# A nanobody against a LytTR family DNA-binding domain

The target is a LytTR family DNA-binding domain-containing protein from Bacillaceae, and the sequence used may be a single domain of it.

Target sequence: ATIPSMSGHRGATALKTKSLQKDDIFVERTGRSTTIVTTTGDIQTYQTLNELKGDLAEKDFIRSHRSFIINIHYIKNFSAYAKNSFIVSFEGTDKKAMMTKQQLEYFKKYYF

The binder, a 112-residue nanobody, starts as: EVQLVESGGGLVQAGGSLRLSCVASGITISSRMMAWYRQPPGNERDWVATIFLDMTKYADSVKGRFTVSRDNAKNTLYLQMNSLEPEDTATYYCWDYRSEIWGQGTLVTVSS

In silico complex, binder last:
């Protein structure tokens, strides 16, 4: 089960460390900052994707791409983008993420 | 609210076939990771099959005999059960991994 990372206020307090929640949709790293996309808005953090993934107690998130972590339960579809990559669309947001073919095959083999 | 309603259970002779249905409301099943479980009398629930997008996976005990599928237009998950054996006697449940909601179950009895 997902445990809240702070005393009930997501994004409202100074957050030094954030844990991914069951209903977070995906995570994108852009430069020095990281955006956690949720159904109710985005949360900014300086944690890296490795730090977020390393702290993850949930089995519902996968590192889909060097710049993305995605929640498999919010995936709407995969659309071909290039030879070895897919655009990932989600329920709950119009924002997109990326998934490599290699990571999809790994998911199918070890997680599914 | 999310509801899952199973149907199609009943009494069938060994070697026979049944198709179970799970009608979903409150969710759109087309992109959901969903599963069938079964609970034999006096035992715990056992995993039967999982479907996610175009991927399916089956317990060894049912491979080749059972097929999970869905009809997105009817928002319905199916379990086609062929070559039924007395050991398949159980209450069958559908499960939505994201909401963690169970249906109420449908009883399948396979007579020898």
């Amino acid at each position: 089960a997902t445990i809240p990372s702070m005393s009930g206020h997501r994004g409202a307090t100074a957050l030094k460390t954030k844990s991914l929640q069951k209903d977070d949709i995906f995570v994108e790293r852009t430069g020095r900052s990281t955006t956690i996309v949720t159904t109710t808005g985005d949360i900014q953090t300086y944690q890296t994707l490795n730090e977020l993934k390393g702290d993850l107690a949930e089995k519902d998130f996968i590192r889909s791409h060097r710049s993305f972590i995605i929640n498999i339960h919010y995936i709407k579809n995969f659309s071909a983008y290039a030879k070895n990559s897919f655009i990932v669309s989600f329920e709950g947001t119009d924002k997109k993420a990326m998934m490599t073919k290699q990571q999809l095959e790994y998911f199918k083999k070890y997680y599914f | 609210e999310v509801q899952l309603v199973e149907s199609g259970g009943g009494l069938v002779q060994a070697g026979g076939s049944l198709r179970l249905s799970c009608v979903a409301s409150g969710i759109t099943i087309s992109s959901r990771m969903m599963a069938w479980y079964r609970q034999p009398p006096g035992n715990e629930r056992d995993w039967v099959a999982t479907i996610f997008l175009d991927m399916t996976k089956y317990a060894d005990s049912v491979k080749g005999r059972f097929t999970v599928s869905r009809d997105n237009a009817k928002n319905t998950l199916y379990l086609q059960m062929n070559s039924l054996e007395p050991e398949d006697t159980a209450t069958y449940y559908c499960w939505d991994y994201r909401s963690e909601i169970w249906g109420q179950g449908t009883l399948v009895t396979v007579s020898s």

The site spans the target's helical residues I72 to Y74 and L104 to Y111, strand residues K76 to F78, and loop residues including I75, E91 and the terminal F112. Numbering runs sequentially along each chain, without an antibody scheme.

All structures and outcomes here are computed, and none has been measured. Each trial modifies the working design, the best one so far, and is compared with it.

## Trial 1: M to F at position 55, R to W at position 98

The binder's M55, in CDR2, lies against the target's K108 and F112. R98, in CDR3, touches the target's H73 and Y74, hydrogen-bonds to the H73 backbone and forms a salt bridge with E91. Modeling suggests that, with both replacements, the binder loses much of its affinity. No reliable pose emerges. Tryptophan cannot supply the salt bridge, but either replacement could be responsible.

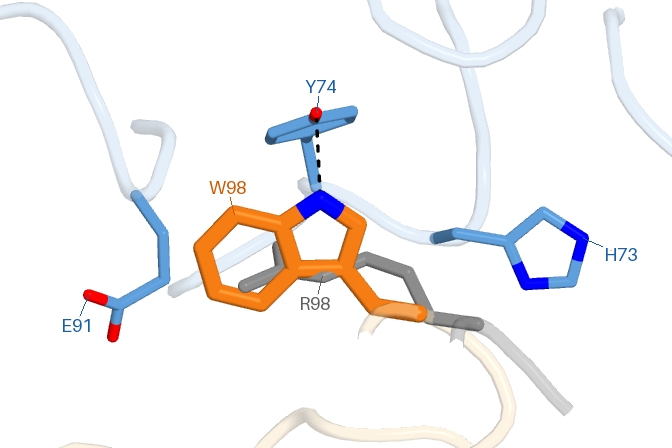
R to W at position 98 near H73, Y74 and E91, with the old side chain gray, the new one orange and target residues blue. Throughout, dashed lines are the polar contacts of just the one model drawn; only those that persist from model to model count as bonds in the text.

## Trial 2: F to Y at position 52, K to W at position 57

In CDR2, F52 nestles against the target's I75, F107 and F112, while K57 touches F112 and hydrogen-bonds to its backbone. The predicted effect on binding is neutral, and neither replacement is kept. Y52 gains a hydrogen bond to the target's I72 backbone, and W57 meets F107, F112 and the K108 backbone. Losses, including the salt bridge from the binder's R32 to E91, may offset these gains.

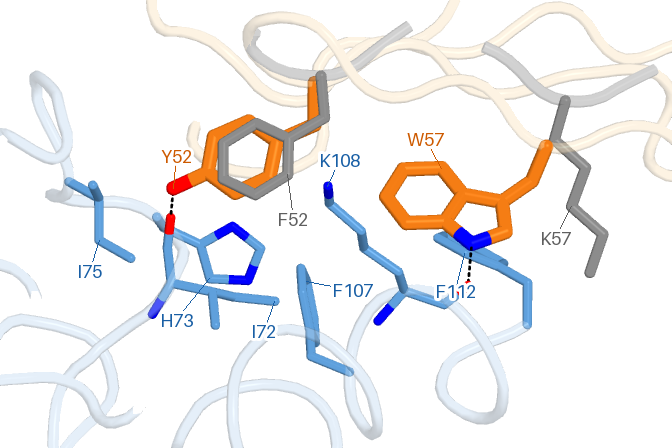
F to Y at position 52 and K to W at position 57, near the target's I72, F107, K108 and F112.

## Trial 3: F to Y at position 52

Here only F52, the ring against the target's I75, F107 and F112, changes. The predicted affinity conferred by tyrosine exceeds that of the working design, and Y52 is carried forward. The ring retains F107 and F112, trades I75 for I72 and hydrogen-bonds to the I72 backbone, plausibly adding a polar anchor to a hydrophobic contact. By comparison, W57 appears to have canceled this gain in trial 2.

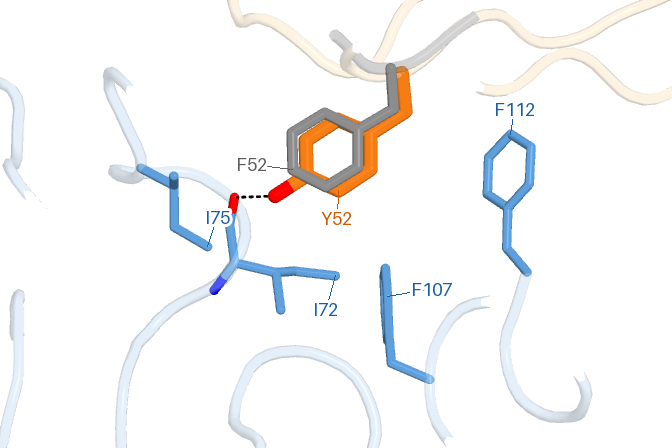
F to Y at position 52, near the target's I72, I75, F107 and F112.

## Trial 4: S to Y at position 31, Y to R at position 97

S31, in CDR1, touches the target's K76 and hydrogen-bonds to the I75 backbone. Y97, in CDR3, only grazes H73. In silico, the variant's affinity improves over the working design, and both replacements are kept. Y31 rests against the target's K76 and E91, and R97 against I72 and H73. The binder's L53 also reaches I75 and K76, and R98 hydrogen-bonds to Y74. Broader packing seems to outweigh the loss of both salt bridges to E91, though the credit cannot be divided.

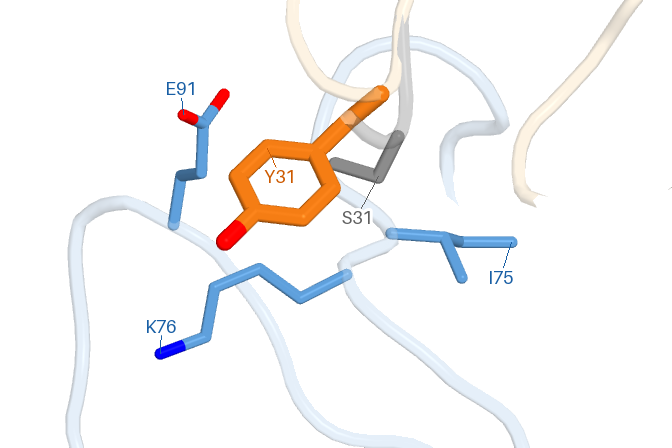
S to Y at position 31, near the target's I75, K76 and E91.

## Trial 5: Y to S at position 31, T to S at position 50, R to Y at position 98

The binder's Y31 covers the target's K76 and E91, T50 touches F112, and R98 engages H73 and Y74. The modeled interaction suffers badly, and the variant is dropped. S50 still meets the target's F112, but S31 shifts to H73 and Y74, and Y98 reaches toward K22. The binder's L53 leaves I75 and K76, suggesting a weakened grip along the strand.

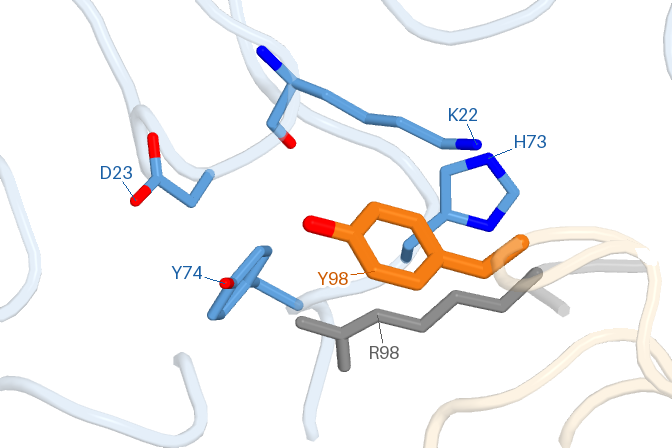
R to Y at position 98, near the target's K22, D23, H73 and Y74.

## Trial 6: S to D at position 99

S99, in CDR3, has no steady contact with the target. Under this replacement, predicted affinity goes down, so serine stays. D99 only brushes the target's K22, while neighboring R98 loses its hold on Y74. The new charge may disturb the loop in this setting.

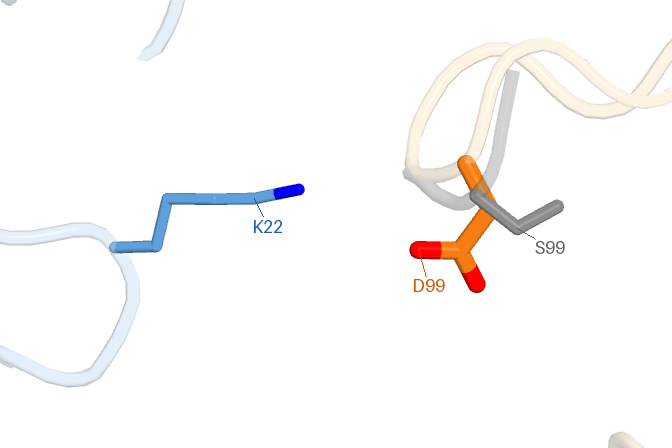
S to D at position 99, near the target's K22.

## Trial 7: L to D at position 53, R to P at position 98

The binder's L53 lies along the target's I75, K76 and F78, and R98 holds H73 and Y74. Modeling suggests a large loss of affinity, and the pair is discarded. The binder finds no dependable placement. Aspartate brings charge to a largely nonpolar contact, and proline restricts the backbone while removing hydrogen-bond donors. Either could be costly.

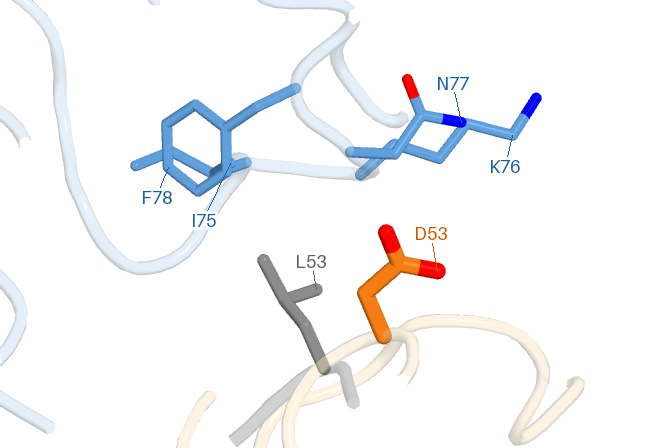
L to D at position 53, near the target's I75, K76, N77 and F78.

## Trial 8: Y to D at position 31, Y to V at position 52

The binder's Y31 meets the target's K76 and E91, while Y52 meets I72, F107 and F112. The predicted effect on binding is strongly detrimental, and both tyrosines stay. The pose is too uncertain to read. Valine probably underfills the hydrophobic patch, and aspartate may be repelled by the target's E91.

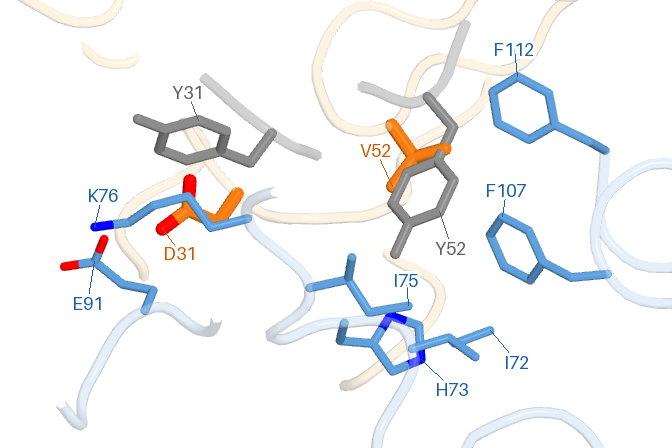
Y to D at position 31 and Y to V at position 52, near the target's I72, K76, E91, F107 and F112.

## Trial 9: T to Y at position 50, Y to L at position 52, K to W at position 57

All three CDR2 residues touch the target's F112, and Y52 also engages I72 and F107. The predicted affinity of this combination trails far behind that of the working design, which stands. The binder adopts a different pose, with Y50 on the target's I72 and H73, L52 on I75 and F78, and W57 on I72 and F112. Redistributing so much bulk probably spoils the original fit.

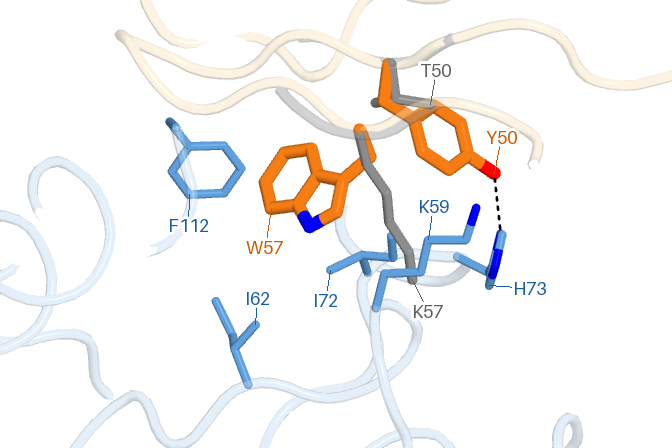
T to Y at position 50 and K to W at position 57 near the target's I72, H73 and F112, with the old binder superimposed on the new pose.

## Trial 10: D to N at position 54

D54, in CDR2, makes no lasting target contact. In silico, the variant's affinity is on par with the working design, and it is not adopted. N54 makes none either, so the charge here appears to matter little.

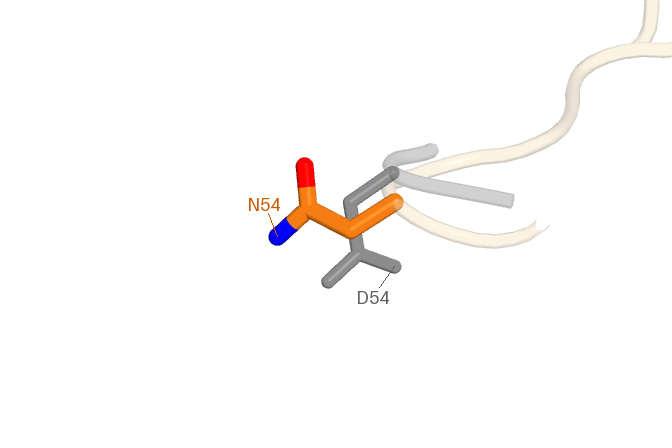
D to N at position 54, with no target residue close enough to draw.

## Trial 11: M to I at position 33, R to K at position 98

M33, in CDR1, lightly touches the target's I72, F107 and F112, while R98 holds H73 and Y74. The modeled interaction suffers greatly, and neither replacement is kept. I33 settles against the target's I72 and F112, and K98 retains H73 but loses Y74. Lysine preserves the charge without arginine's flat, hydrogen-bonding tip, which may matter, although the branched isoleucine could also be at fault.

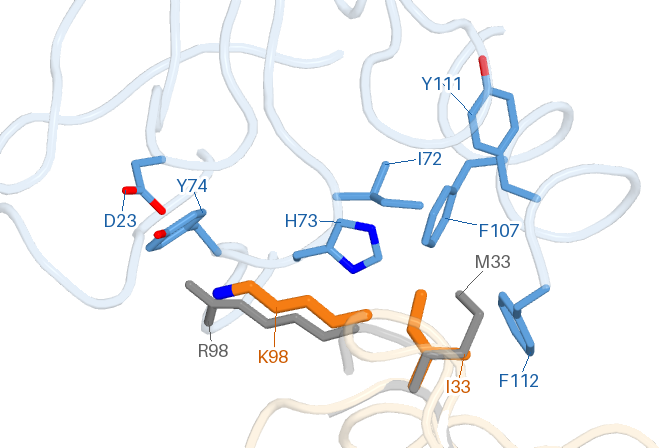
M to I at position 33 and R to K at position 98, near the target's I72, H73, Y74 and F112.

## Trial 12: K to S at position 57

The binder's K57 touches the target's F112 and hydrogen-bonds to its backbone. Under serine, predicted affinity holds steady, and the working design keeps lysine. S57 retains the contact without the hydrogen bond, which therefore seems dispensable.

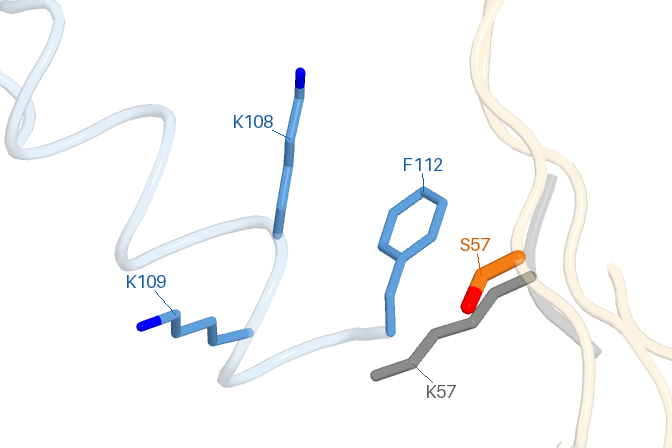
K to S at position 57, near the target's K108, K109 and F112.

## Trial 13: R to S at position 97, R to N at position 98

These CDR3 arginines together cover the target's I72, H73 and Y74. Modeling suggests that the binder loses affinity sharply, so both arginines stay. No trustworthy pose is found. The shorter, neutral side chains probably lack the reach to hold this helix.

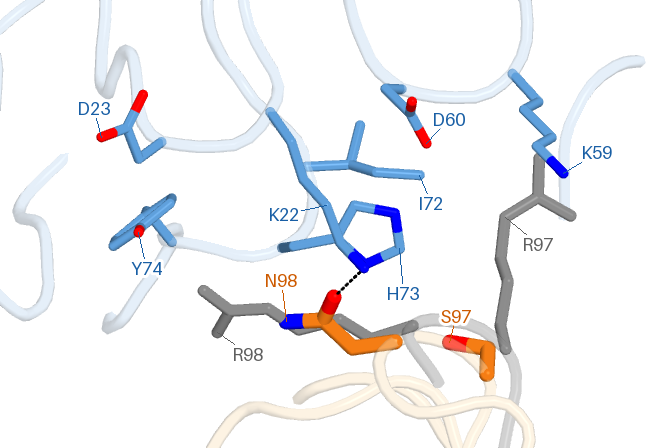
R to S at position 97 and R to N at position 98, near the target's I72, H73 and Y74.

## Trial 14: L to K at position 53

The binder's L53 rests on the target's I75, K76 and F78. The predicted effect of lysine is severely detrimental, and leucine is retained. K53 hydrogen-bonds to the target's N77 and the K76 backbone, and the binder's E100 gains a salt bridge with K59. These polar gains apparently cannot repay the lost nonpolar packing.

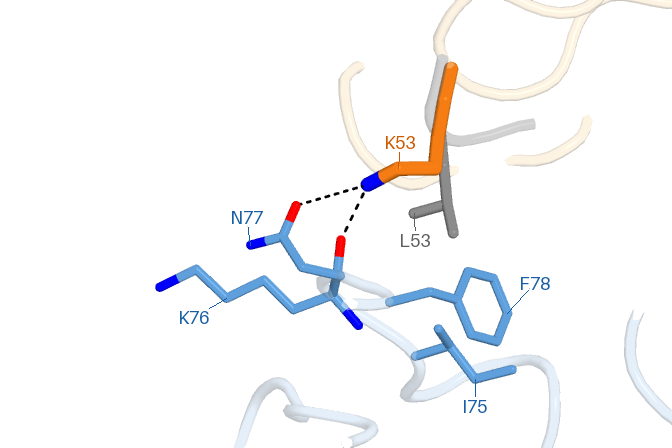
L to K at position 53, near the target's I75, K76, N77 and F78.

## Trial 15: M to R at position 33, Y to W at position 52

The binder's M33 skims the target's I72, F107 and F112, which Y52 contacts more firmly. The predicted affinity of this pair falls far short of the working design's, and it is set aside. R33 only grazes the target's Y111 and F112, while W52 adds Y111 but loses the hydrogen bond to I72. A charge beside this hydrophobic patch, an oversized ring, or both may be responsible.

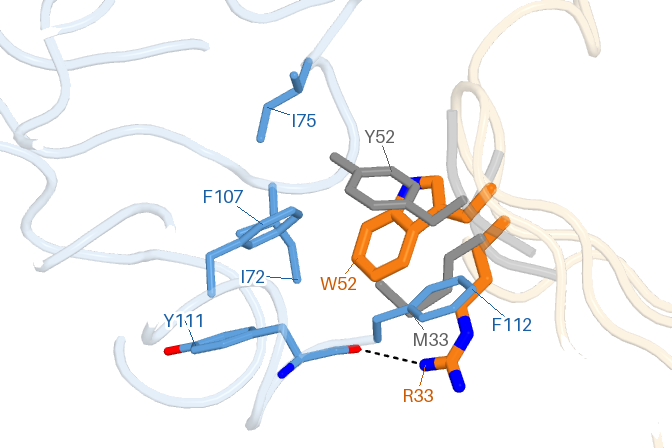
M to R at position 33 and Y to W at position 52, near the target's I72, F107, Y111 and F112.

## Trial 16: S to T at position 30, Y to F at position 52, S to D at position 99

The binder's S30 and S99 have no steady target contacts, while Y52 touches I72, F107 and F112 and hydrogen-bonds to the I72 backbone. In silico, affinity improves over the working design, and all three replacements are carried forward.

T30 and D99 make no steady contacts either, and F52 returns to the target's I75. The binder's M33 gains Y111, M55 gains F78, and T50 hydrogen-bonds to the F112 backbone, although R98 loses Y74. The binder may sit more snugly against the aromatic patch. The contacts do not explain why two replacements that run against trials 3 and 6 fare well together here, and none of the three can be credited alone.

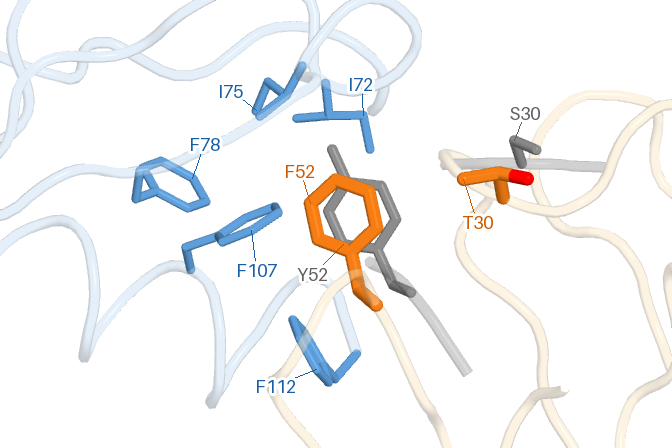
S to T at position 30 and Y to F at position 52, with the target's I72, I75, F107 and F112.

## Trial 17: F to W at position 52

The binder's F52 sits against the target's I75, F107 and F112. With tryptophan, the modeled interaction suffers, and phenylalanine stays. W52 additionally reaches the target's I72 and F78, but the binder's M33 loses Y111 and T50 loses its hydrogen bond. The larger ring probably pushes its neighbors out of place.

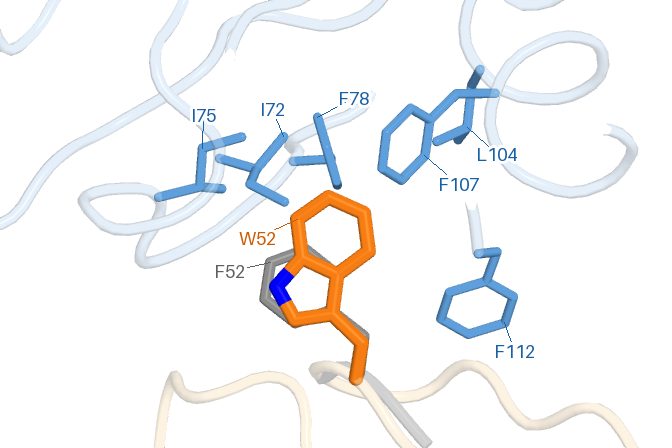
F to W at position 52, near the target's I72, I75, F78, F107 and F112.

## The final design

The best design overall comes from trial 16: EVQLVESGGGLVQAGGSLRLSCVASGITITYRMMAWYRQPPGNERDWVATIFLDMTKYADSVKGRFTVSRDNAKNTLYLQMNSLEPEDTATYYCWDRRDEIWGQGTLVTVSS

It differs from the start by T30, Y31, R97 and D99. Its interface is modeled with confidence, and its predicted binding is far better than the starting nanobody's.

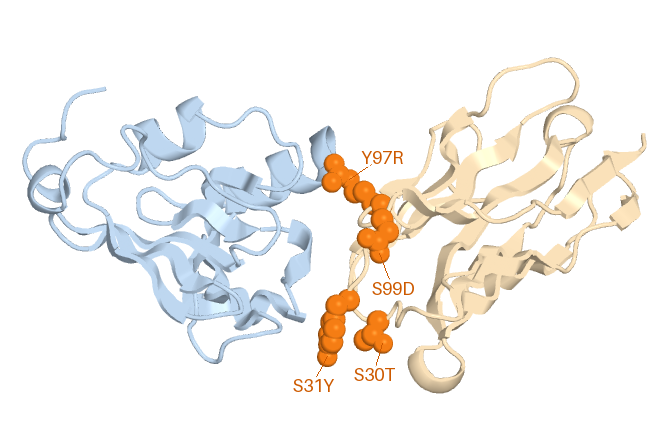
The final complex, with the target pale blue, the binder pale orange and side chains that differ from the start as orange spheres.

## What this target wants from a binder

The predictions favor a close, largely nonpolar fit around the target's I75, F78, F107, Y111 and F112. Binder position 52 does best with a single aromatic ring, phenylalanine or tyrosine depending on context, supported by M33, T50 and M55. Position 53 favors a hydrophobic side chain such as leucine against the target's K76 and F78.

Around this core, the favored design lays Y31 across the target's K76 and E91, and uses R97 and R98 to reach backbone atoms of the target's K59, Y111 and H73. Every variant lacking R98 fares far worse, though each also carries another replacement. The binder's positions 54 and 57 tolerate asparagine and serine, respectively.

The predictions argue against charge at position 53 and tryptophan at 52 and, less directly, against aliphatic residues at 52 or giving up R98. Extra contacts and salt bridges appear to be worth little when they come at the expense of the hydrophobic fit.